Mutating a minibinder against a YCII-related protein

The target is a YCII-related domain-containing protein from a Myxococcales bacterium.

Target sequence: MADFMFLYRASAEANQRAMGTPEAARASMQAFMTWIQELERKGHVKDYGQPLDRAGKVVRGPGVATDGPFTELKDLVLGFTLIQAESLEEAARLAEGCPMLQGEASVEVRPIAQANY

Starting binder: MKLSPLKKIKKEFKKEFRKGSSDKKDEEILELAEEIFEEFLEKIKNSGSKESEKFYENMMLWFMKMLKLALEV

Folding the sequences together gives this model.
């Protein structure tokens, strides 16, 4: 078993379309919850993660910070989940079930670097 | 089962919503949030295990924060 970060990416506008009406918000919540529950049932969820606020900073050095995520980017990290799986290939297959993919969103899957002793 | 963390989340959500809300569409979303709080509370009350309680608490936190972010657009 290895650890992987799921990074949920979309624009603010895509998130508004998914969550900005009562019908859309309920449907999105139910679909996401069903998906996470299946991952949990199979023992893949290590940490449910958190949604991330839209506000942020990009710091490039002492006294060098910009508001972020960078305003020219349309692809924000909206949240994360920590997953365990046997391989990157398996983690990516698990991410394929994410209901956010039916909209203009993506799941970036990144292996957590490991120290082997 | 403890309800005080969930009541705190509901209270904080309503506080943040009132800061940003100015029209009918936002009021409909507040009503939705309250309905969903009640659904989560019912699921937590009826859960058969601490694992199920933890799952629903985490999903409620996820959903309420995502809803807040959608309203800030």

All structures and outcomes here were predicted by computer, and none was measured in an experiment.

The first mutant was K65Q, in the binder's third helix, where the lysine hydrogen-bonded to target Q50 and touched P51. Predicted binding was stronger, and this became the template. The glutamine kept P51 and reached target L52, hydrogen-bonding to its backbone. A shorter, neutral side chain probably suits the exposed backbone of this loop.

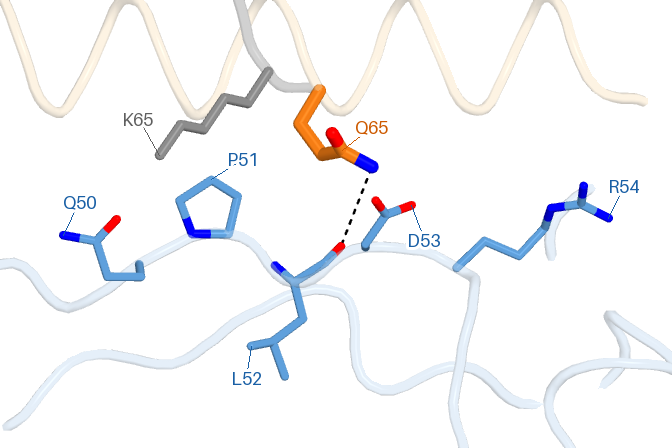
K65Q beside target Q50 to R54, with the old side chain gray, the new one orange and target residues blue. The close-ups each come from a single predicted structure, whose polar contacts are dashed; the text goes by what most predictions agree on, which may be fewer bonds.

E72Y, near the end of the same helix, replaced a glutamate that formed a salt bridge with target R54. Predicted binding was essentially unchanged, so the template stayed. The tyrosine lay against R54, apparently an even trade for the charge pair.

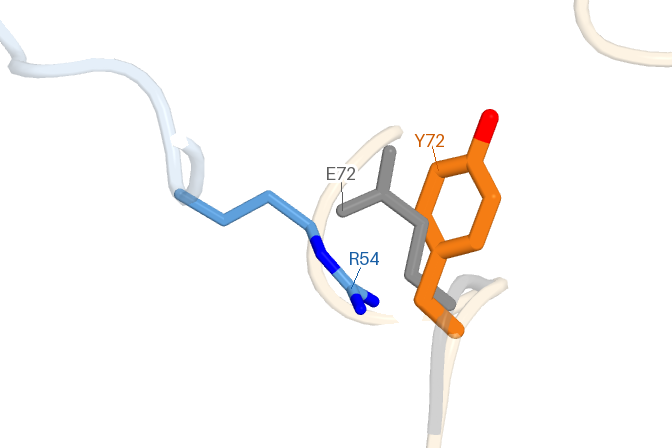
E72Y beside target R54.

E51R and A70V came together, at opposite ends of the third helix. The glutamate only grazed target Y48, while the alanine touched Q16 and M19. This was a better predicted binder and became the template. The arginine formed a salt bridge with target E40, and the valine extended its contacts to G20. Opposite charges and a fuller nonpolar fit could both have contributed.

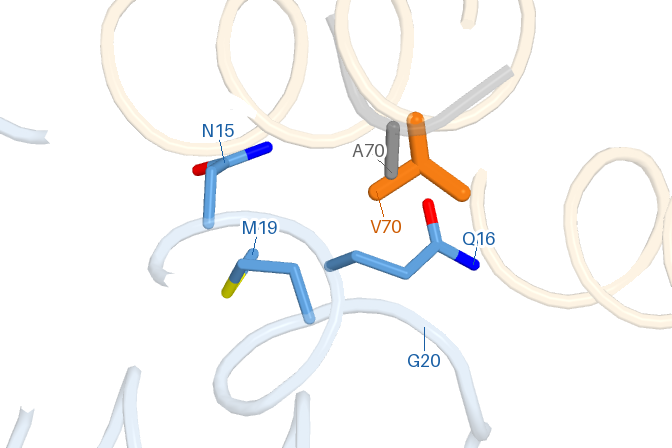
A70V with target N15, Q16, M19 and G20.

L32A and I36M changed the second helix, where the leucine rested on target P22 and R26 and the isoleucine on M29. The mutant scored below the template. The alanine kept only P22, the methionine spanned target R26 and M29, and binder M59 lost target I36. The contacts did not show which mutation was responsible.

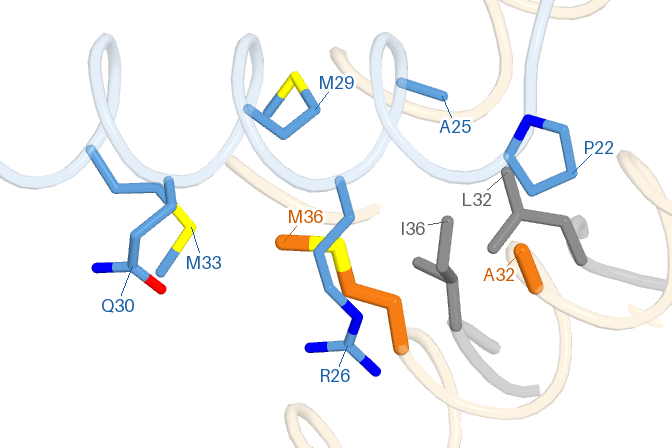
I36M and L32A near target P22, R26 and M29.

L32A returned alongside F63L and E72Y. In the template, L32 touched target P22 and R26, F63 met M29, F32 and M33, and E72 paired with R54 while sitting near the like-charged D53. Predicted binding was improved, and all three were carried forward. A32 kept only target P22, L63 only M29, and Y72 touched R54 and F70, while binder W62 gained target M100. The smaller leucine may have let the helix settle more closely, though its effect was not isolated.

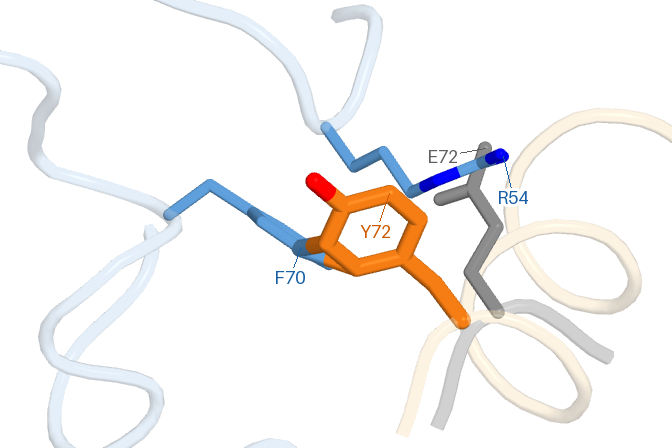
E72Y with target R54 and F70.

The next mutant combined W62Q, K68I and Y72E. The tryptophan nestled among target Y8, F32, P51, L78, G79 and M100, the lysine paired with D53, and the tyrosine touched R54 and F70. Predicted binding was much weaker. Q62 reached only target Y8, Q50 and P51, I68 gave up the D53 salt bridge, and E72 paired with R54. Since glutamate had earlier matched tyrosine at 72, the likelier costs were the underfilled hydrophobic pocket and the lost lysine.

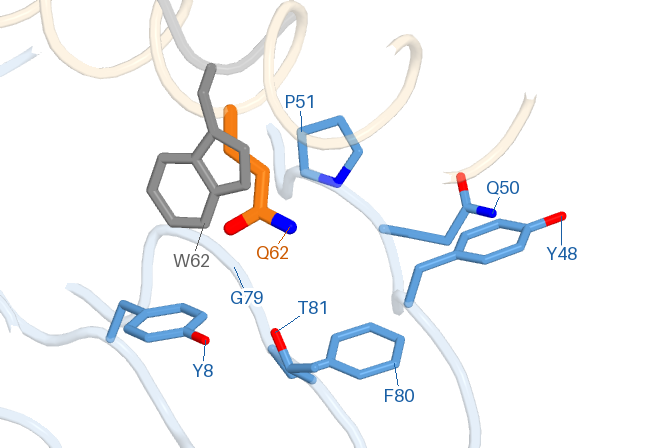
W62Q among target residues including Y8, Q50 and P51.

I29L, W62K and Y72E replaced an isoleucine lying along target G20, T21 and P22, the pocket tryptophan, and the tyrosine at target R54 and F70. This was a far poorer predicted binder, and it docked differently. K62 paired with target D47, L29 moved to A25, and E72 made little contact. A charged lysine is probably a poor substitute for a large ring in such a greasy site.

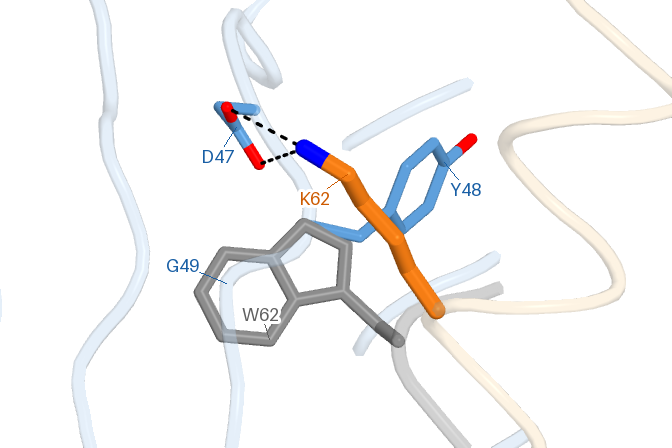
W62K near target D47, Y48 and G49, with the old binder laid onto the new pose.

R51Q and K54R altered the start of the third helix. R51 held a salt bridge to target E40 and a hydrogen bond to the V45 backbone, and both it and K54 leaned on target Y48. The pair was expected to hurt badly. Q51 hydrogen-bonded to target E40 and Y48, but the salt bridge and backbone bond were gone, and the binder's new R54 hardly reached Y48. Neutral hydrogen bonds may not make up for the charge pair.

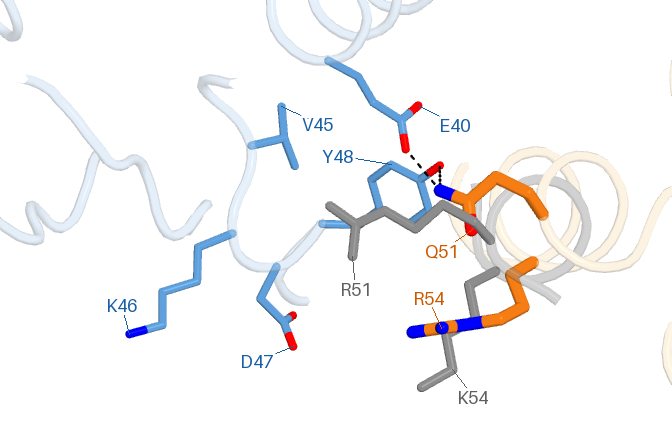
R51Q and K54R near target E40, V45 and Y48.

I29L was then tried with N58S and Y72V. The isoleucine lined target G20 to P22, the asparagine hydrogen-bonded to the backbone of Y48 and G49, and the tyrosine touched R54 and F70. The mutant scored above the template and replaced it. L29 kept the same partners, S58 largely let go, and V72 touched target R54 and L73. Binder F40 and M59 gained target M29, and Y56 gained M33, so closer seating on that helix may have outweighed the lost bonds.

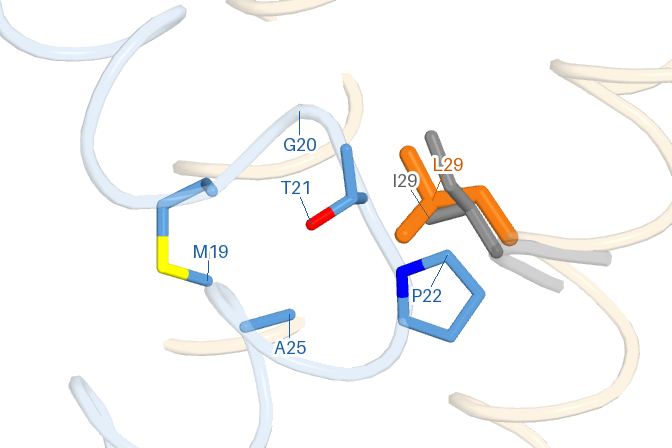
I29L with target M19, G20, T21, P22 and A25.

A32D, I36A and F40Y all fell on the second helix, whose old residues touched target P22, R26, and the M29 and M33 pair, respectively. Predicted binding was sharply reduced. The binder could not be placed reliably, leaving no new contacts to interpret. Adding a charge and a hydroxyl while removing bulk plausibly spoiled a nonpolar face.

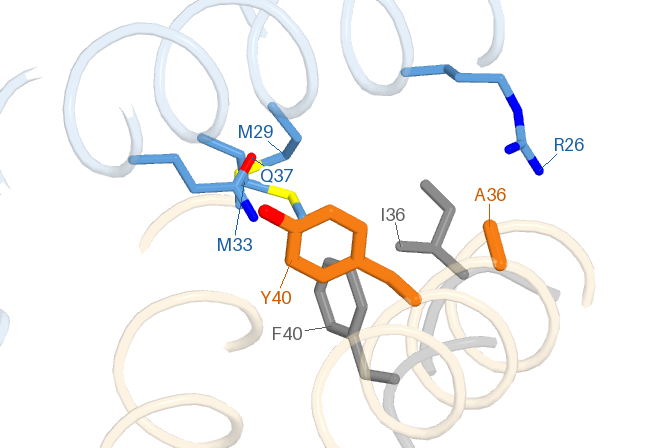
F40Y and I36A near target R26, M29, M33 and Q37, with the mutant laid onto the earlier design's pose.

M59L, L67Y and V73W changed a methionine spanning target M29, F32 and M33, a leucine just brushing M19, and the terminal valine against A12, E13 and Q16. The mutant scored far below the template. Y67 gained target M19 and A25, but L59 lost M29, W73 kept only A12, and binder W62 lost target F32 and M100. The added bulk may have shifted the helix away from the pocket.

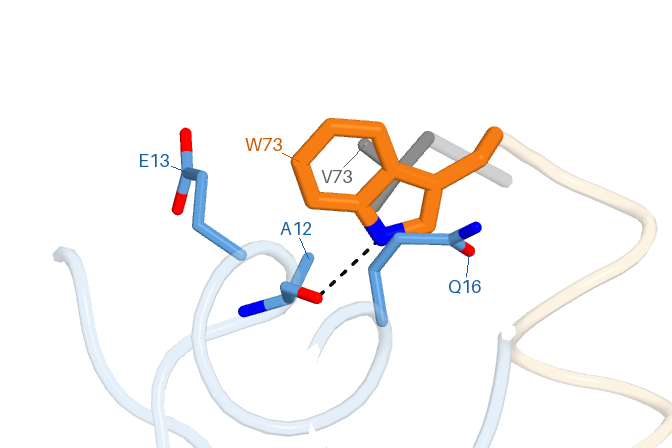
V73W with target A12, E13 and Q16.

W62M, M66G and V73N replaced the pocket tryptophan, a methionine against target N15 and M19, and the valine at A12, E13 and Q16. Predicted binding was far weaker. M62 kept target F32, Q50 and P51 but missed Y8, L78 and M100. G66 retained only a backbone bond to target N15, and N73 hydrogen-bonded to R54. Much nonpolar contact disappeared, and glycine may also have weakened the helix.

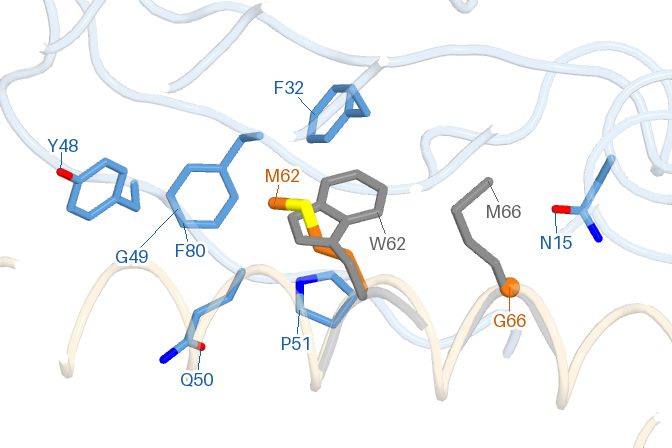
W62M and M66G near target N15, F32 and P51.

F40L, L63F and L67Q came next. F40 covered target M29 and M33, L63 touched M29, and L67 skimmed M19. This was a poorer predicted binder. F63 added target M19 and Q67 hydrogen-bonded to its backbone, but L40 and binder M59 lost target M29, and W62 lost M100. Moving the ring from 40 to 63 seemingly loosened the surrounding fit.

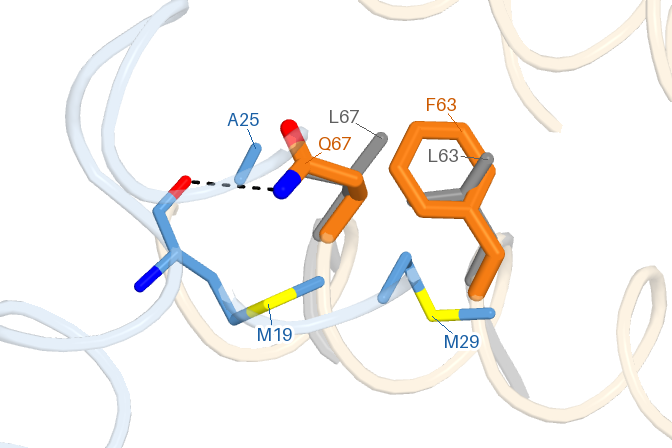
L63F and L67Q with target M19, A25 and M29.

L71M and V72Y changed a leucine with no lasting target contact and the valine touching target R54 and L73. Predicted binding fell steeply. M71 also stayed clear of the target, Y72 kept only R54, and binder V73 lost target E13. These small changes did not explain the drop, especially as earlier templates had carried Y72.

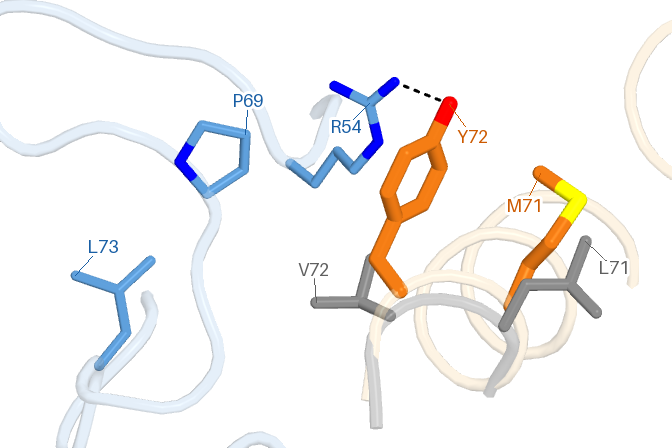
V72Y and L71M near target R54, P69 and L73.

L29V, L63Y and K68E replaced the leucines at target G20 to P22 and at M29, along with the lysine paired with D53. Together they were expected to hurt greatly. V29 kept only target P22, Y63 spread across A25, R26 and M29, and E68 switched to R54. Binder E35 also lost its salt bridge to target R26. The tyrosine may have crowded that helix, and the charge reversal probably sat poorly near target D53.

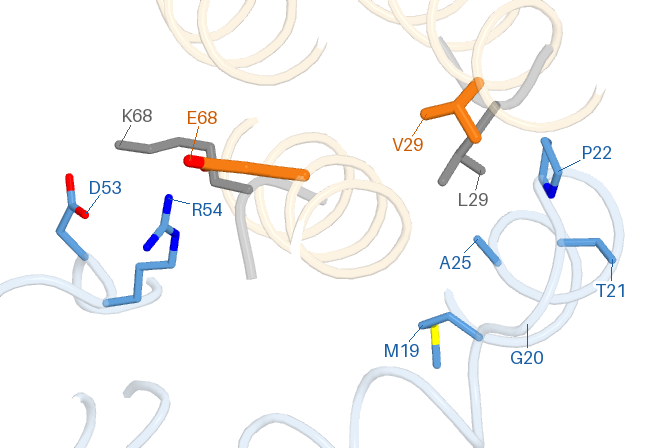
L29V and K68E with target residues including P22, D53 and R54.

F40Y, R51P and L63F altered the phenylalanine on target M29 and M33, the arginine bound to E40, V45 and Y48, and the leucine on M29. The result was a much poorer predicted binder. Y40 left target M29 and hydrogen-bonded to Q37, P51 of the binder made almost no contact, and F63 touched target M29 and M33. Losing the arginine's salt bridge was again a plausible cause, as was the extra bulk at 63.

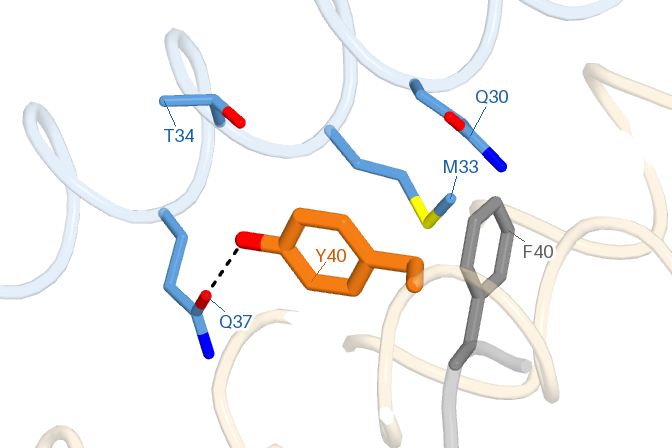
F40Y near target Q30, M33, T34 and Q37, with the old binder laid onto the new pose.

E39P, L61E and Q65D changed a glutamate with no persistent target contact, a leucine on target P51, and the glutamine at P51 and L52. The mutant scored far below the template, and no trustworthy docked structure emerged. Proline could have disrupted the second helix, and the new acids may have been unwelcome near target D53.

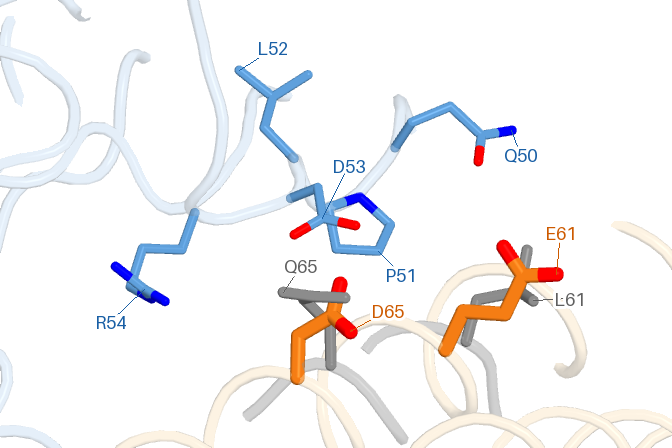
Q65D and L61E near target Q50 to R54, with the mutant laid onto the earlier design's pose.

F40M, L61W and M66F replaced residues touching target M29 and M33, P51, and N15 and M19, respectively. Predicted binding was greatly reduced. M40 and W61 kept the old partners, and F66 reached target L78 and M100, but binder L29 lost target P22 and R51 lost V45 and Y48. Larger rings in the middle may have pried the edges of the interface loose.

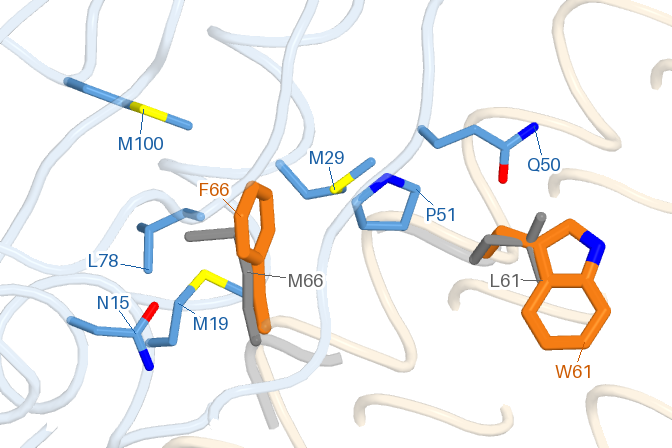
M66F and L61W near target M19, P51, L78 and M100.

E53Q neutralized a third-helix glutamate that made no regular contact with the target. Predicted binding stayed about the same, and the template was kept. The glutamine made no steady contact either, so this charge seemed to matter little.

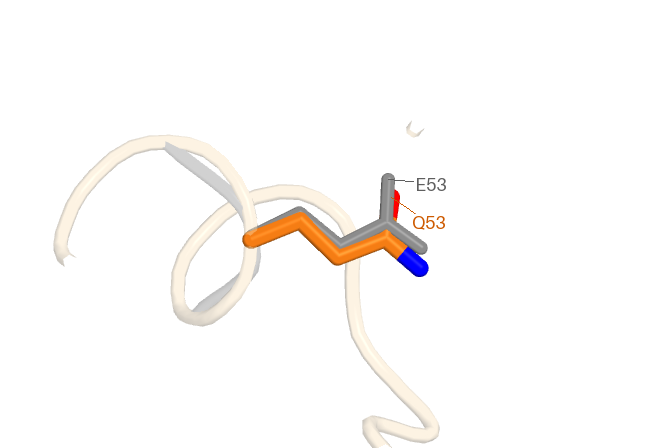
E53Q, with no target residue close enough to be drawn.

The best design was the template carrying I29L, L32A, E51R, N58S, F63L, K65Q, A70V and E72V. It was a far better predicted binder than the start, with a confidently modelled interface.

Final binder: MKLSPLKKIKKEFKKEFRKGSSDKKDEELLEAAEEIFEEFLEKIKNSGSKRSEKFYESMMLWLMQMLKLVLVV

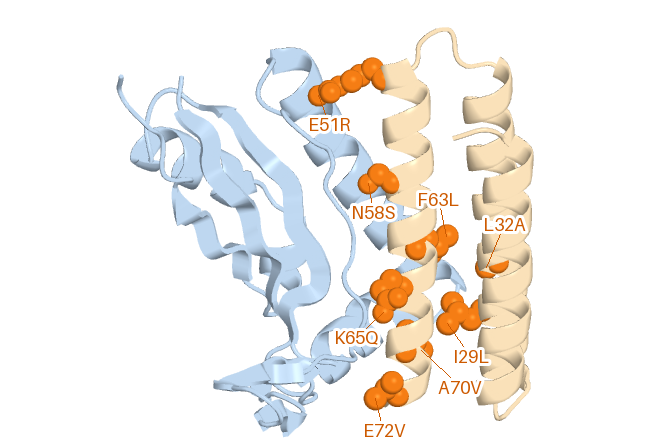
The final complex, with the target pale blue, the binder pale orange and side chains that differ from the start as orange spheres.

The predictions favored a nonpolar core built around binder W62, in the pocket formed by target Y8, F32, P51, L78 and M100. Every mutant lacking that tryptophan did far worse, though each carried other mutations. Around it, they favored F40, F55, M59 and a modest leucine at 63 against the target helix bearing M29 and M33. Aliphatic side chains at binder 29, 70, 72 and 73, with methionine at 66, covered the flanks.

At the rim, the favored designs paired binder R51 with target E40, K68 with D53, and E35 with R26. A neutral glutamine at 65, beside target P51 and L52, was the only improvement shown by a single mutation. The predictions disfavored combinations that removed those charge pairs, placed acids near target D53, put proline or glycine in the helices, or added large rings at binder 61, 63, 66, 67 or 73.